# Reading the interface between a minibinder and Prp

The target is Prp, a ribosomal processing cysteine protease from Moorella.

Target sequence: MIRVTFWRGRDGELGGFRVTGHAGYGTKGGDIVCAAVSALAQTAVLGLEDQLEGKPQVTISDGDLQCRLPADLSPAGARTARVILRTLEVGLNTIAIDYRPYVQVEYKTLSSET

The site is largely helical. It includes the nonpolar target residues I32, A36, A39, L40, V83 and I95, along with polar T43 and T87 and charged R79, R82 and D98.

Starting minibinder, 72 residues: MAEASFADLSPEERALFRKVVRAYVRTIRDFREEGYSPEELRPVVEPFYRLARHFGAMDEDERDFFESLLSQ

Here is the predicted structure of the unmutated complex.
């Protein structure tokens, strides 16, 4: 199972996400669900890294991708981050609806760690 | 990166990416209605267009939609 976690701030805005696990879908030619989730998540990270003034906090290891927005985004940076993360949320939920046993999307409140 | 490995999509794989493309088009339109400019949406539109184009997951209207935004 893939577990997707979005962190949401007190204002309701998304502040980051984490993707863990493996879907275990399909036994022929690879795991399409893992591939689709990974493509969307990595594309979002690349967008954040390319467009934001500060660098997002990204940790990547086998079966664990974590991305957190940098602190103190400008208004323009916050709009860019909102576009990227809200679209990622829609994309991952679209996959999860069709592949529910293999992908779960959940939300947690972002506490101030920094 | 991993995007190149999806060149030979099964019908199920194509159907999944088609649903994601439609969801992204709707989401981008919602942002346009909220007052976001094409330039503000480029960080999502450009990388996703490249992904969807590689897999042939867009119909002609969806491709025109993305390309119109990217030309602005």
């Amino acid at each position: 199972m893939i577990r997707v976690t979005f962190w949401r701030g007190r204002d309701g805005e998304l502040g980051g996400f984490r993707v863990t696990g493996h879907a275990g879908y399909g036994t022929k030619g690879g795991d399409i669900v893992c591939a689709a989730v990974s493509a969307l998540a990595q594309t979002a990270v690349l967008g954040l890294e390319d467009q934001l003034e500060g660098k997002p906090q990204v940790t990547i290891s086998d079966g664990d991708l974590q991305c957190r927005l940098p602190a103190d985004l400008s208004p323009a940076g916050a709009r860019t981050a909102r576009v990227i993360l809200r679209t990622l949320e829609v994309g991952l939920n679209t996959i999860a609806i069709d592949y529910r046993p293999y992908v779960q999307v959940e939300y947690k409140t972002l506490s101030s760690e920094t | 990166m991993a995007e190149a490995s999806f060149a030979d999509l099964s019908p199920e794989e194509r159907a999944l990416f088609r649903k994601v493309v439609r969801a992204y088009v709707r989401t981008i339109r919602d942002f346009r209605e909220e007052g976001y400019s094409p330039e503000e949406l480029r960080p999502v539109v450009e990388p996703f267009y490249r992904l969807a184009r590689h897999f042939g997951a867009m119909d002609e209207d969806e491709r025109d939609f993305f390309e119109s935004l990217l030309s602005q």

All structures and binding outcomes here are computed, and none has been checked by experiment. Each variant is made from the best design so far, called the parent, and every replacement is in the binder.

## Helix 2 and the N-terminal segment

Before ordering a variant with E to I at position 13 and V to A at position 20, should you expect better or worse binding?

Prediction: Far worse; modeled binding drops sharply. In the parent's helix 2, E13 lies against target I32, and V20 against target L40 and I95. The variant cannot be placed reliably on the target. The smaller alanine may leave a hydrophobic gap, but neither replacement is tested alone.

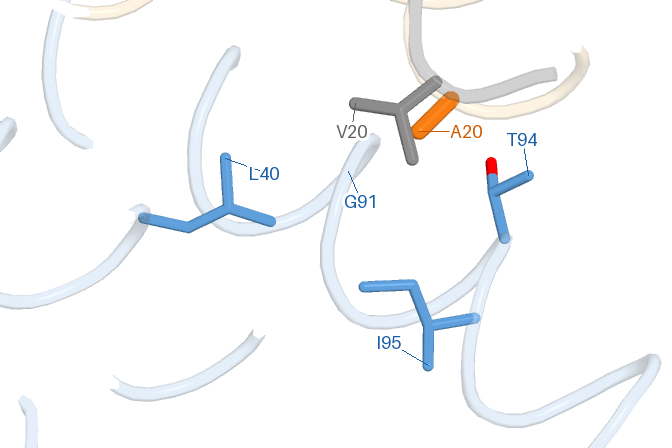
V to A at position 20, with the old side chain gray, the new one orange, and target L40, G91, T94 and I95 blue. These views use one predicted model apiece and draw its polar contacts as dashes; some don't hold up in repeat predictions, and the text doesn't count them.

Does a variant with A to L at position 4 and D to E at position 8 outperform the parent?

Prediction: No, they are expected to perform alike. Neither position, in helix 1 and the following loop, holds a steady target contact before or after. Binder E12 loses contact with target Y25's side chain and its hydrogen bond to Y99, at no evident cost.

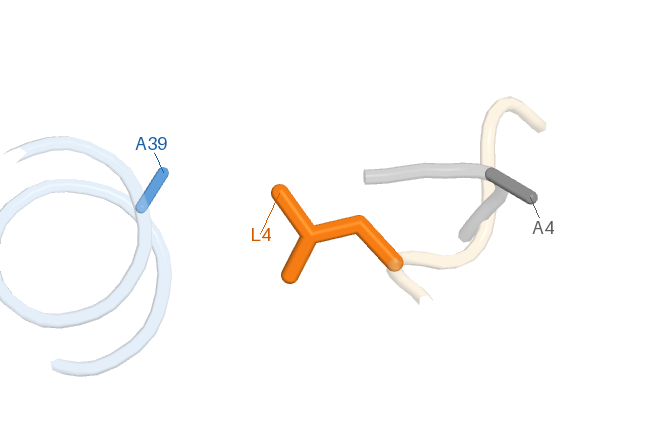
A to L at position 4, near target A39.

## Along helices 2 and 3

Is this binder improved by L to Y at position 51?

Prediction: It appears so, and this variant becomes the parent. On helix 3, L51 touches target A39, whereas Y51 reaches both A39 and T43. The longer ring with its polar tip probably suits this mixed surface, outweighing a lost contact between binder P43 and target T80.

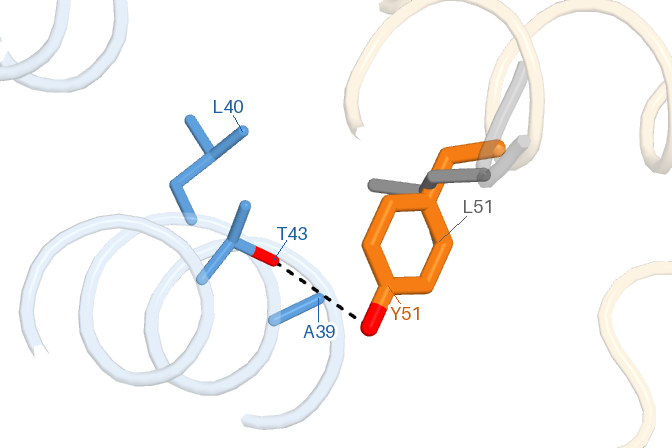
L to Y at position 51, beside target A39, L40 and T43.

Is a variant with R to E at position 50 and D to E at position 64 a stronger or weaker binder?

Prediction: Neither; its computed binding is about on par with the parent's. These positions in helices 3 and 4 have no lasting target contact in either design, which may be why even a charge reversal is tolerated.

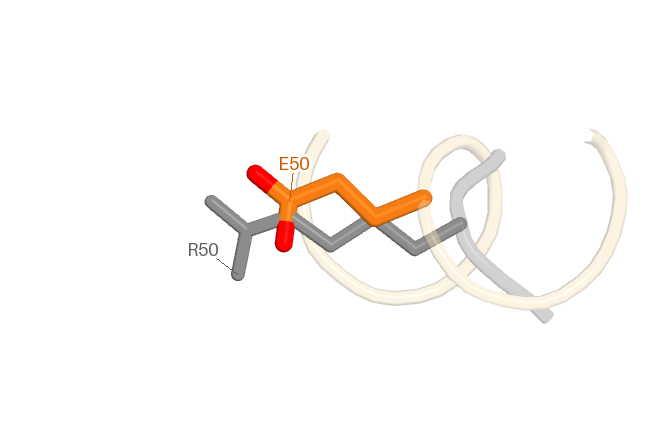
R to E at position 50, with no target residue close enough to draw.

Would E to L at position 13, with E to Q at position 39, be a gain or a loss?

Prediction: A predicted gain, and both replacements carry forward. E13 touches only target I32, while L13 also meets A35 and A36. Binder position 39, in helix 3, stays out of contact. Leucine plausibly fits this nonpolar patch better than a charged side chain, though its effect is not isolated.

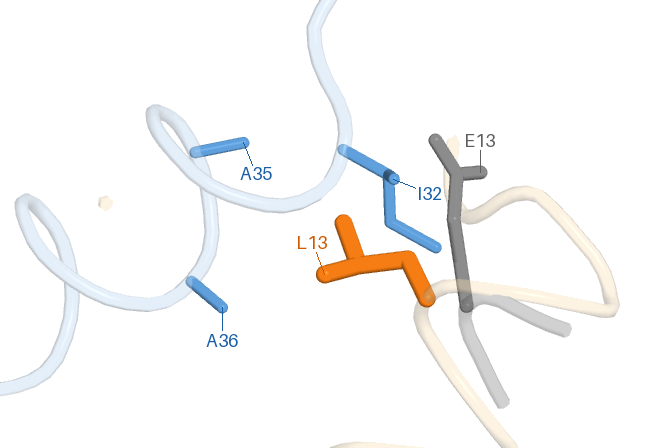
E to L at position 13 beside target I32, A35 and A36, with the old binder laid onto the new pose.

Is the variant with P to Q at position 47 predicted to be the better binder?

Prediction: No, it is predicted comparable. In helix 3, proline only grazes target T43, and glutamine rests against it more fully. Binder E12 gains hydrogen bonds to target Y25 and Y99, while binder L13 loses target A35. These shifts bring no clear net benefit.

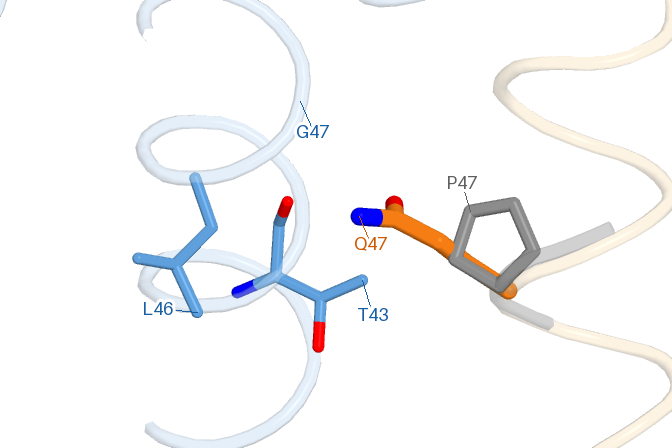
P to Q at position 47, near target T43, L46 and G47.

If you order the variant with V to I at position 20, should it bind better or worse than the parent?

Prediction: Better; modeled binding improves, and I20 is kept. Valine contacts target L40 and I95, whereas isoleucine contacts T94 and I95. Its extra carbon may fill the space more snugly. Here too, binder E12 gains hydrogen bonds to target Y25 and Y99, and binder L13 loses target A35.

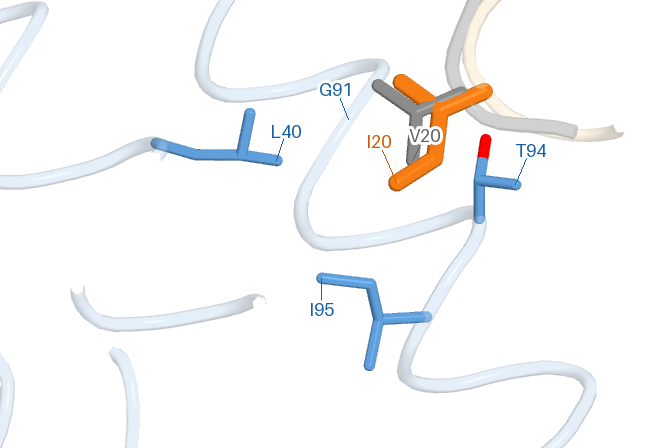
V to I at position 20, among target L40, G91, T94 and I95.

## The loops and their neighboring helices

Does a variant with A to L at position 4, Y to F at position 36 and R to Q at position 50 outperform the parent?

Prediction: No, their computed binding is alike. L4 picks up target A39, and position 50 stays out of contact. In the loop, F36 retains packing against target R79 and V83 but lacks the hydroxyl that bonds to R82. Binder Y51 gains a hydrogen bond to target T43, so gains and losses may cancel.

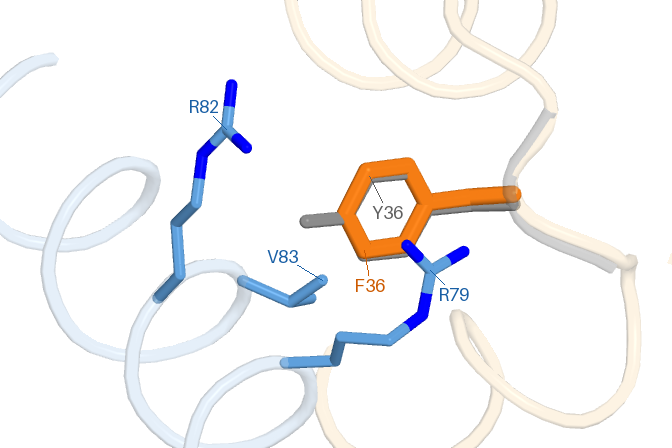
Y to F at position 36, beside target R79, R82 and V83.

Is the binder improved by L to F at position 9, L to M at position 13 and I to V at position 20?

Prediction: It appears not; expected binding hardly changes. Loop position 9 remains off the target, and M13 touches target I32 as leucine does. V20 keeps target I95 but loses T94. Binder E12 loses its hydrogen bonds, while binder L16 gains target A36. The contacts do not settle why returning to valine is tolerated here.

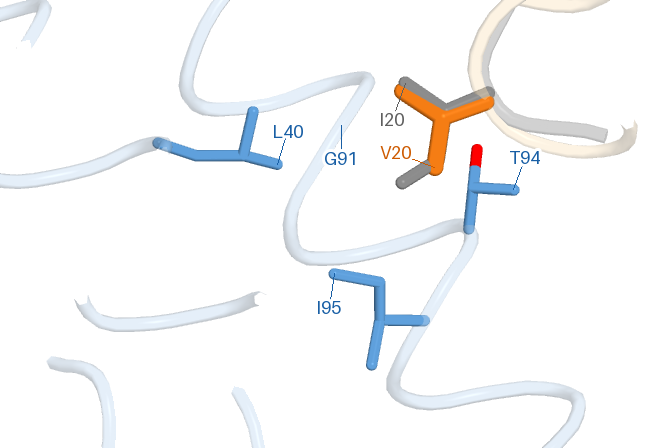
I to V at position 20, among target L40, G91, T94 and I95.

Does M to Q at position 1 make a stronger or weaker binder?

Prediction: Neither; it is modeled about level with the parent. Neither terminal residue engages the target steadily, and added packing between binder E12 and target Y99 makes no evident difference.

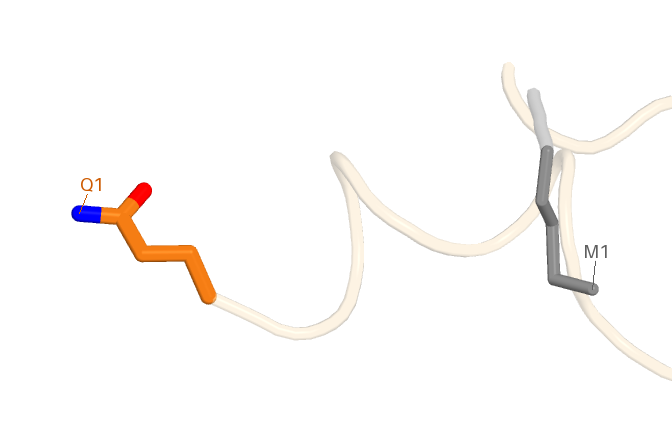
M to Q at position 1, with the old binder laid onto the new pose and no target residue near enough to show.

Would E to H at position 3, S to I at position 5 and Y to L at position 24 be a gain or a loss?

Prediction: A computed gain, and all three join the parent. Positions 3 and 5 in helix 1 make no steady contact before or after. In helix 2, L24 still touches target T87 but gives up tyrosine's hydrogen bond to that residue's backbone and its contact with G91. Binder F48 now reaches target T87, and binder Y51 packs and hydrogen-bonds with target T43. A smaller residue at 24 may let helix 3 settle closer, but the credit belongs to the set.

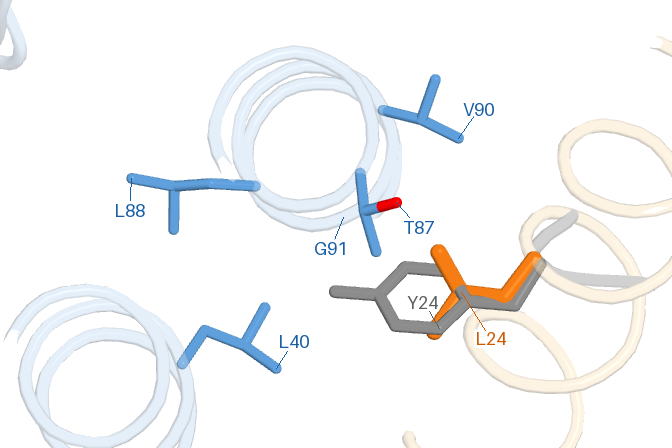
Y to L at position 24, near target L40, T87, V90 and G91.

Is a variant with L to W at position 13 and P to W at position 43 predicted to be the better binder?

Prediction: No, it is predicted far worse. W13 keeps target I32 and adds A36. In helix 3, P43 touches target Q51 and I84, whereas W43 meets L46, G47 and Q51 and hydrogen-bonds to D50. Binder Y51 loses its hold on target T43. One or both bulky rings may disturb the fit despite their new contacts.

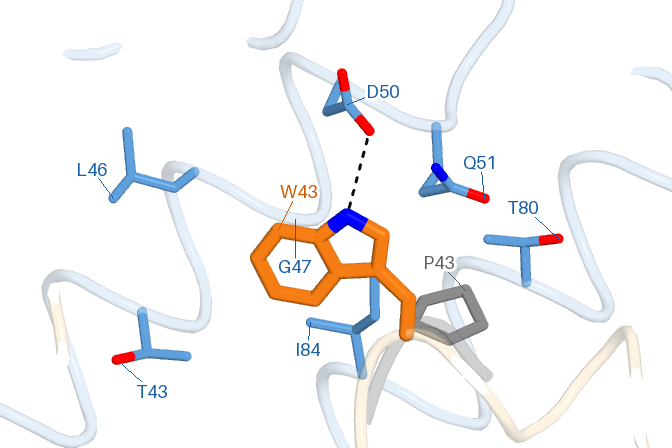
P to W at position 43, near target L46, G47, D50, Q51 and I84.

Would an order for D to E at position 30, Y to F at position 36 and D to E at position 61 get you a better or worse binder?

Prediction: Neither; expected binding is about the same. Positions 30 and 61, in helices 2 and 4, remain without steady contacts. F36 again keeps target R79 and V83 while losing the hydrogen bond to R82, suggesting that this bond is dispensable.

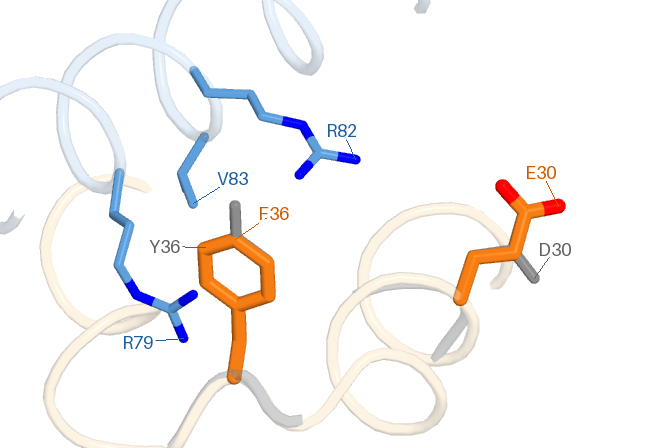
Y to F at position 36 and D to E at position 30, with target R79, R82 and V83.

## The N-terminus and helix 3

On the current parent, does M to Q at position 1 give a variant that outperforms it?

Prediction: No, the two are modeled to perform alike. The first residue still finds no steady partner on the target.

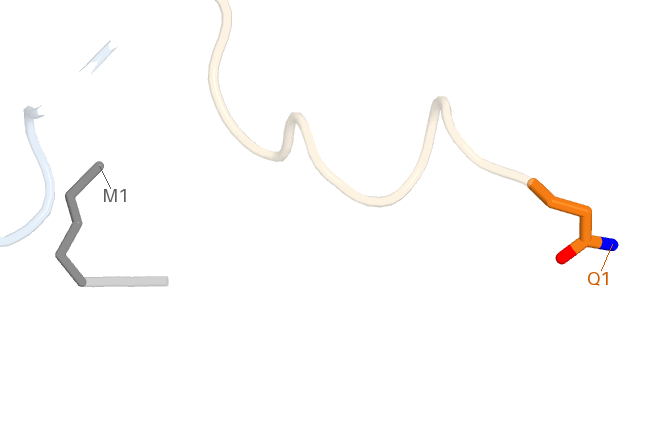
M to Q at position 1, with the old binder overlaid on the new pose and no target residue within drawing range.

Is the binder improved by M to Q at position 1 together with L to P at position 9?

Prediction: It appears so, and both carry forward. Neither position holds a target contact before or after, but binder I5 now rests against target G29, G30 and A35. Since Q1 alone changes little, P9 is implicated, by itself or with Q1. Proline may stiffen the loop and steer helix 1 toward the target.

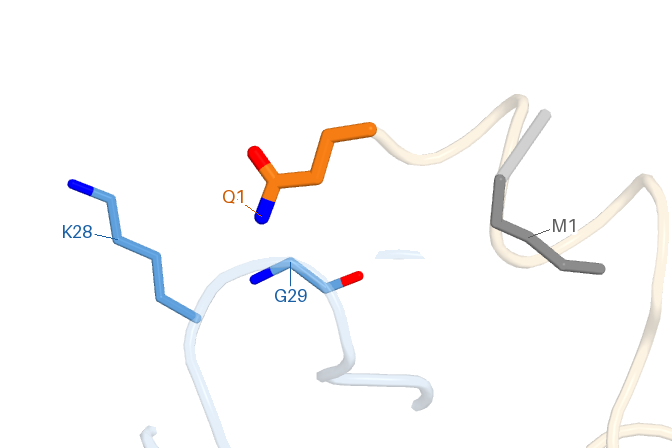
M to Q at position 1 near target K28 and G29, with the old binder laid onto the new pose.

Is a variant with Y to R at position 36, V to L at position 44 and Y to R at position 51 stronger or weaker?

Prediction: Far weaker in modeled binding. R36 keeps target V83 but loses R79 and R82, possibly through charge repulsion. L44 touches target V83, I84 and T87, as valine does. R51 merely brushes target A39 and T43, losing tyrosine's hydrogen bonds to the A39 backbone and to T43. Binder F31 and E34 also lose target R82, and binder I5 loses target G29. No single replacement can be assigned the blame.

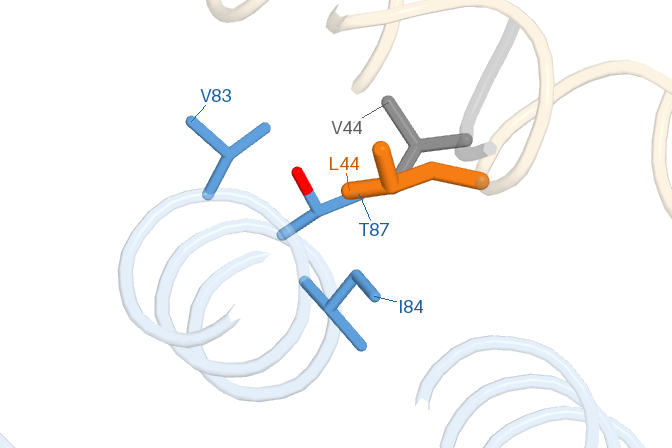
V to L at position 44, beside target V83, I84 and T87.

## The whole interface

The best design is the variant that introduces Q1 and P9, and it also carries H3, I5, L13, I20, L24, Q39 and Y51. It is predicted to bind far better than the start, with a confidently modeled interface.

Final sequence: QAHAIFADPSPELRALFRKIVRALVRTIRDFREEGYSPQELRPVVEPFYRYARHFGAMDEDERDFFESLLSQ

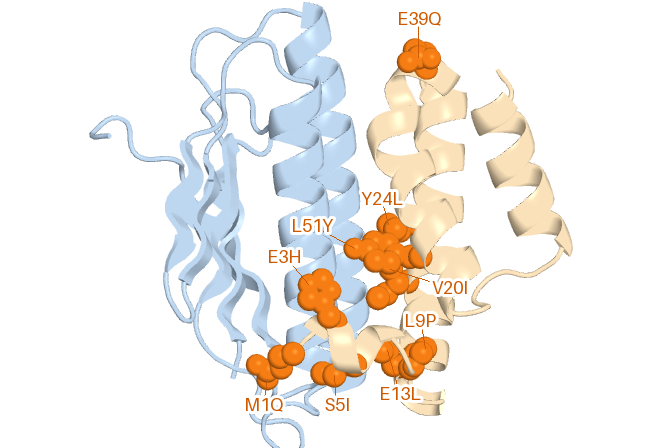
The final complex, with the target pale blue, the binder pale orange and side chains that differ from the start as orange spheres.

The predictions favor a nonpolar binder face of moderately sized side chains: L13 against target I32, I20 against L40, T94 and I95, and L24 against T87. Binder F31, V44 and F48 extend that face, and I5 adds packing when P9 is in the loop. They also favor tyrosine at 51 for target A39 and T43, and accept either tyrosine or phenylalanine at 36.

The favored design retains polar contacts that no replacement tests directly: binder E12 hydrogen-bonds to target Y25 and Y99, and binder K19, E34 and E40 form salt bridges with target D98, R82 and R79, respectively.

The predictions disfavor combinations that shrink position 20 to alanine, put tryptophans at 13 and 43, or put arginines at 36 and 51. Replacements away from the target mostly change little, though those that shift neighboring contacts can matter.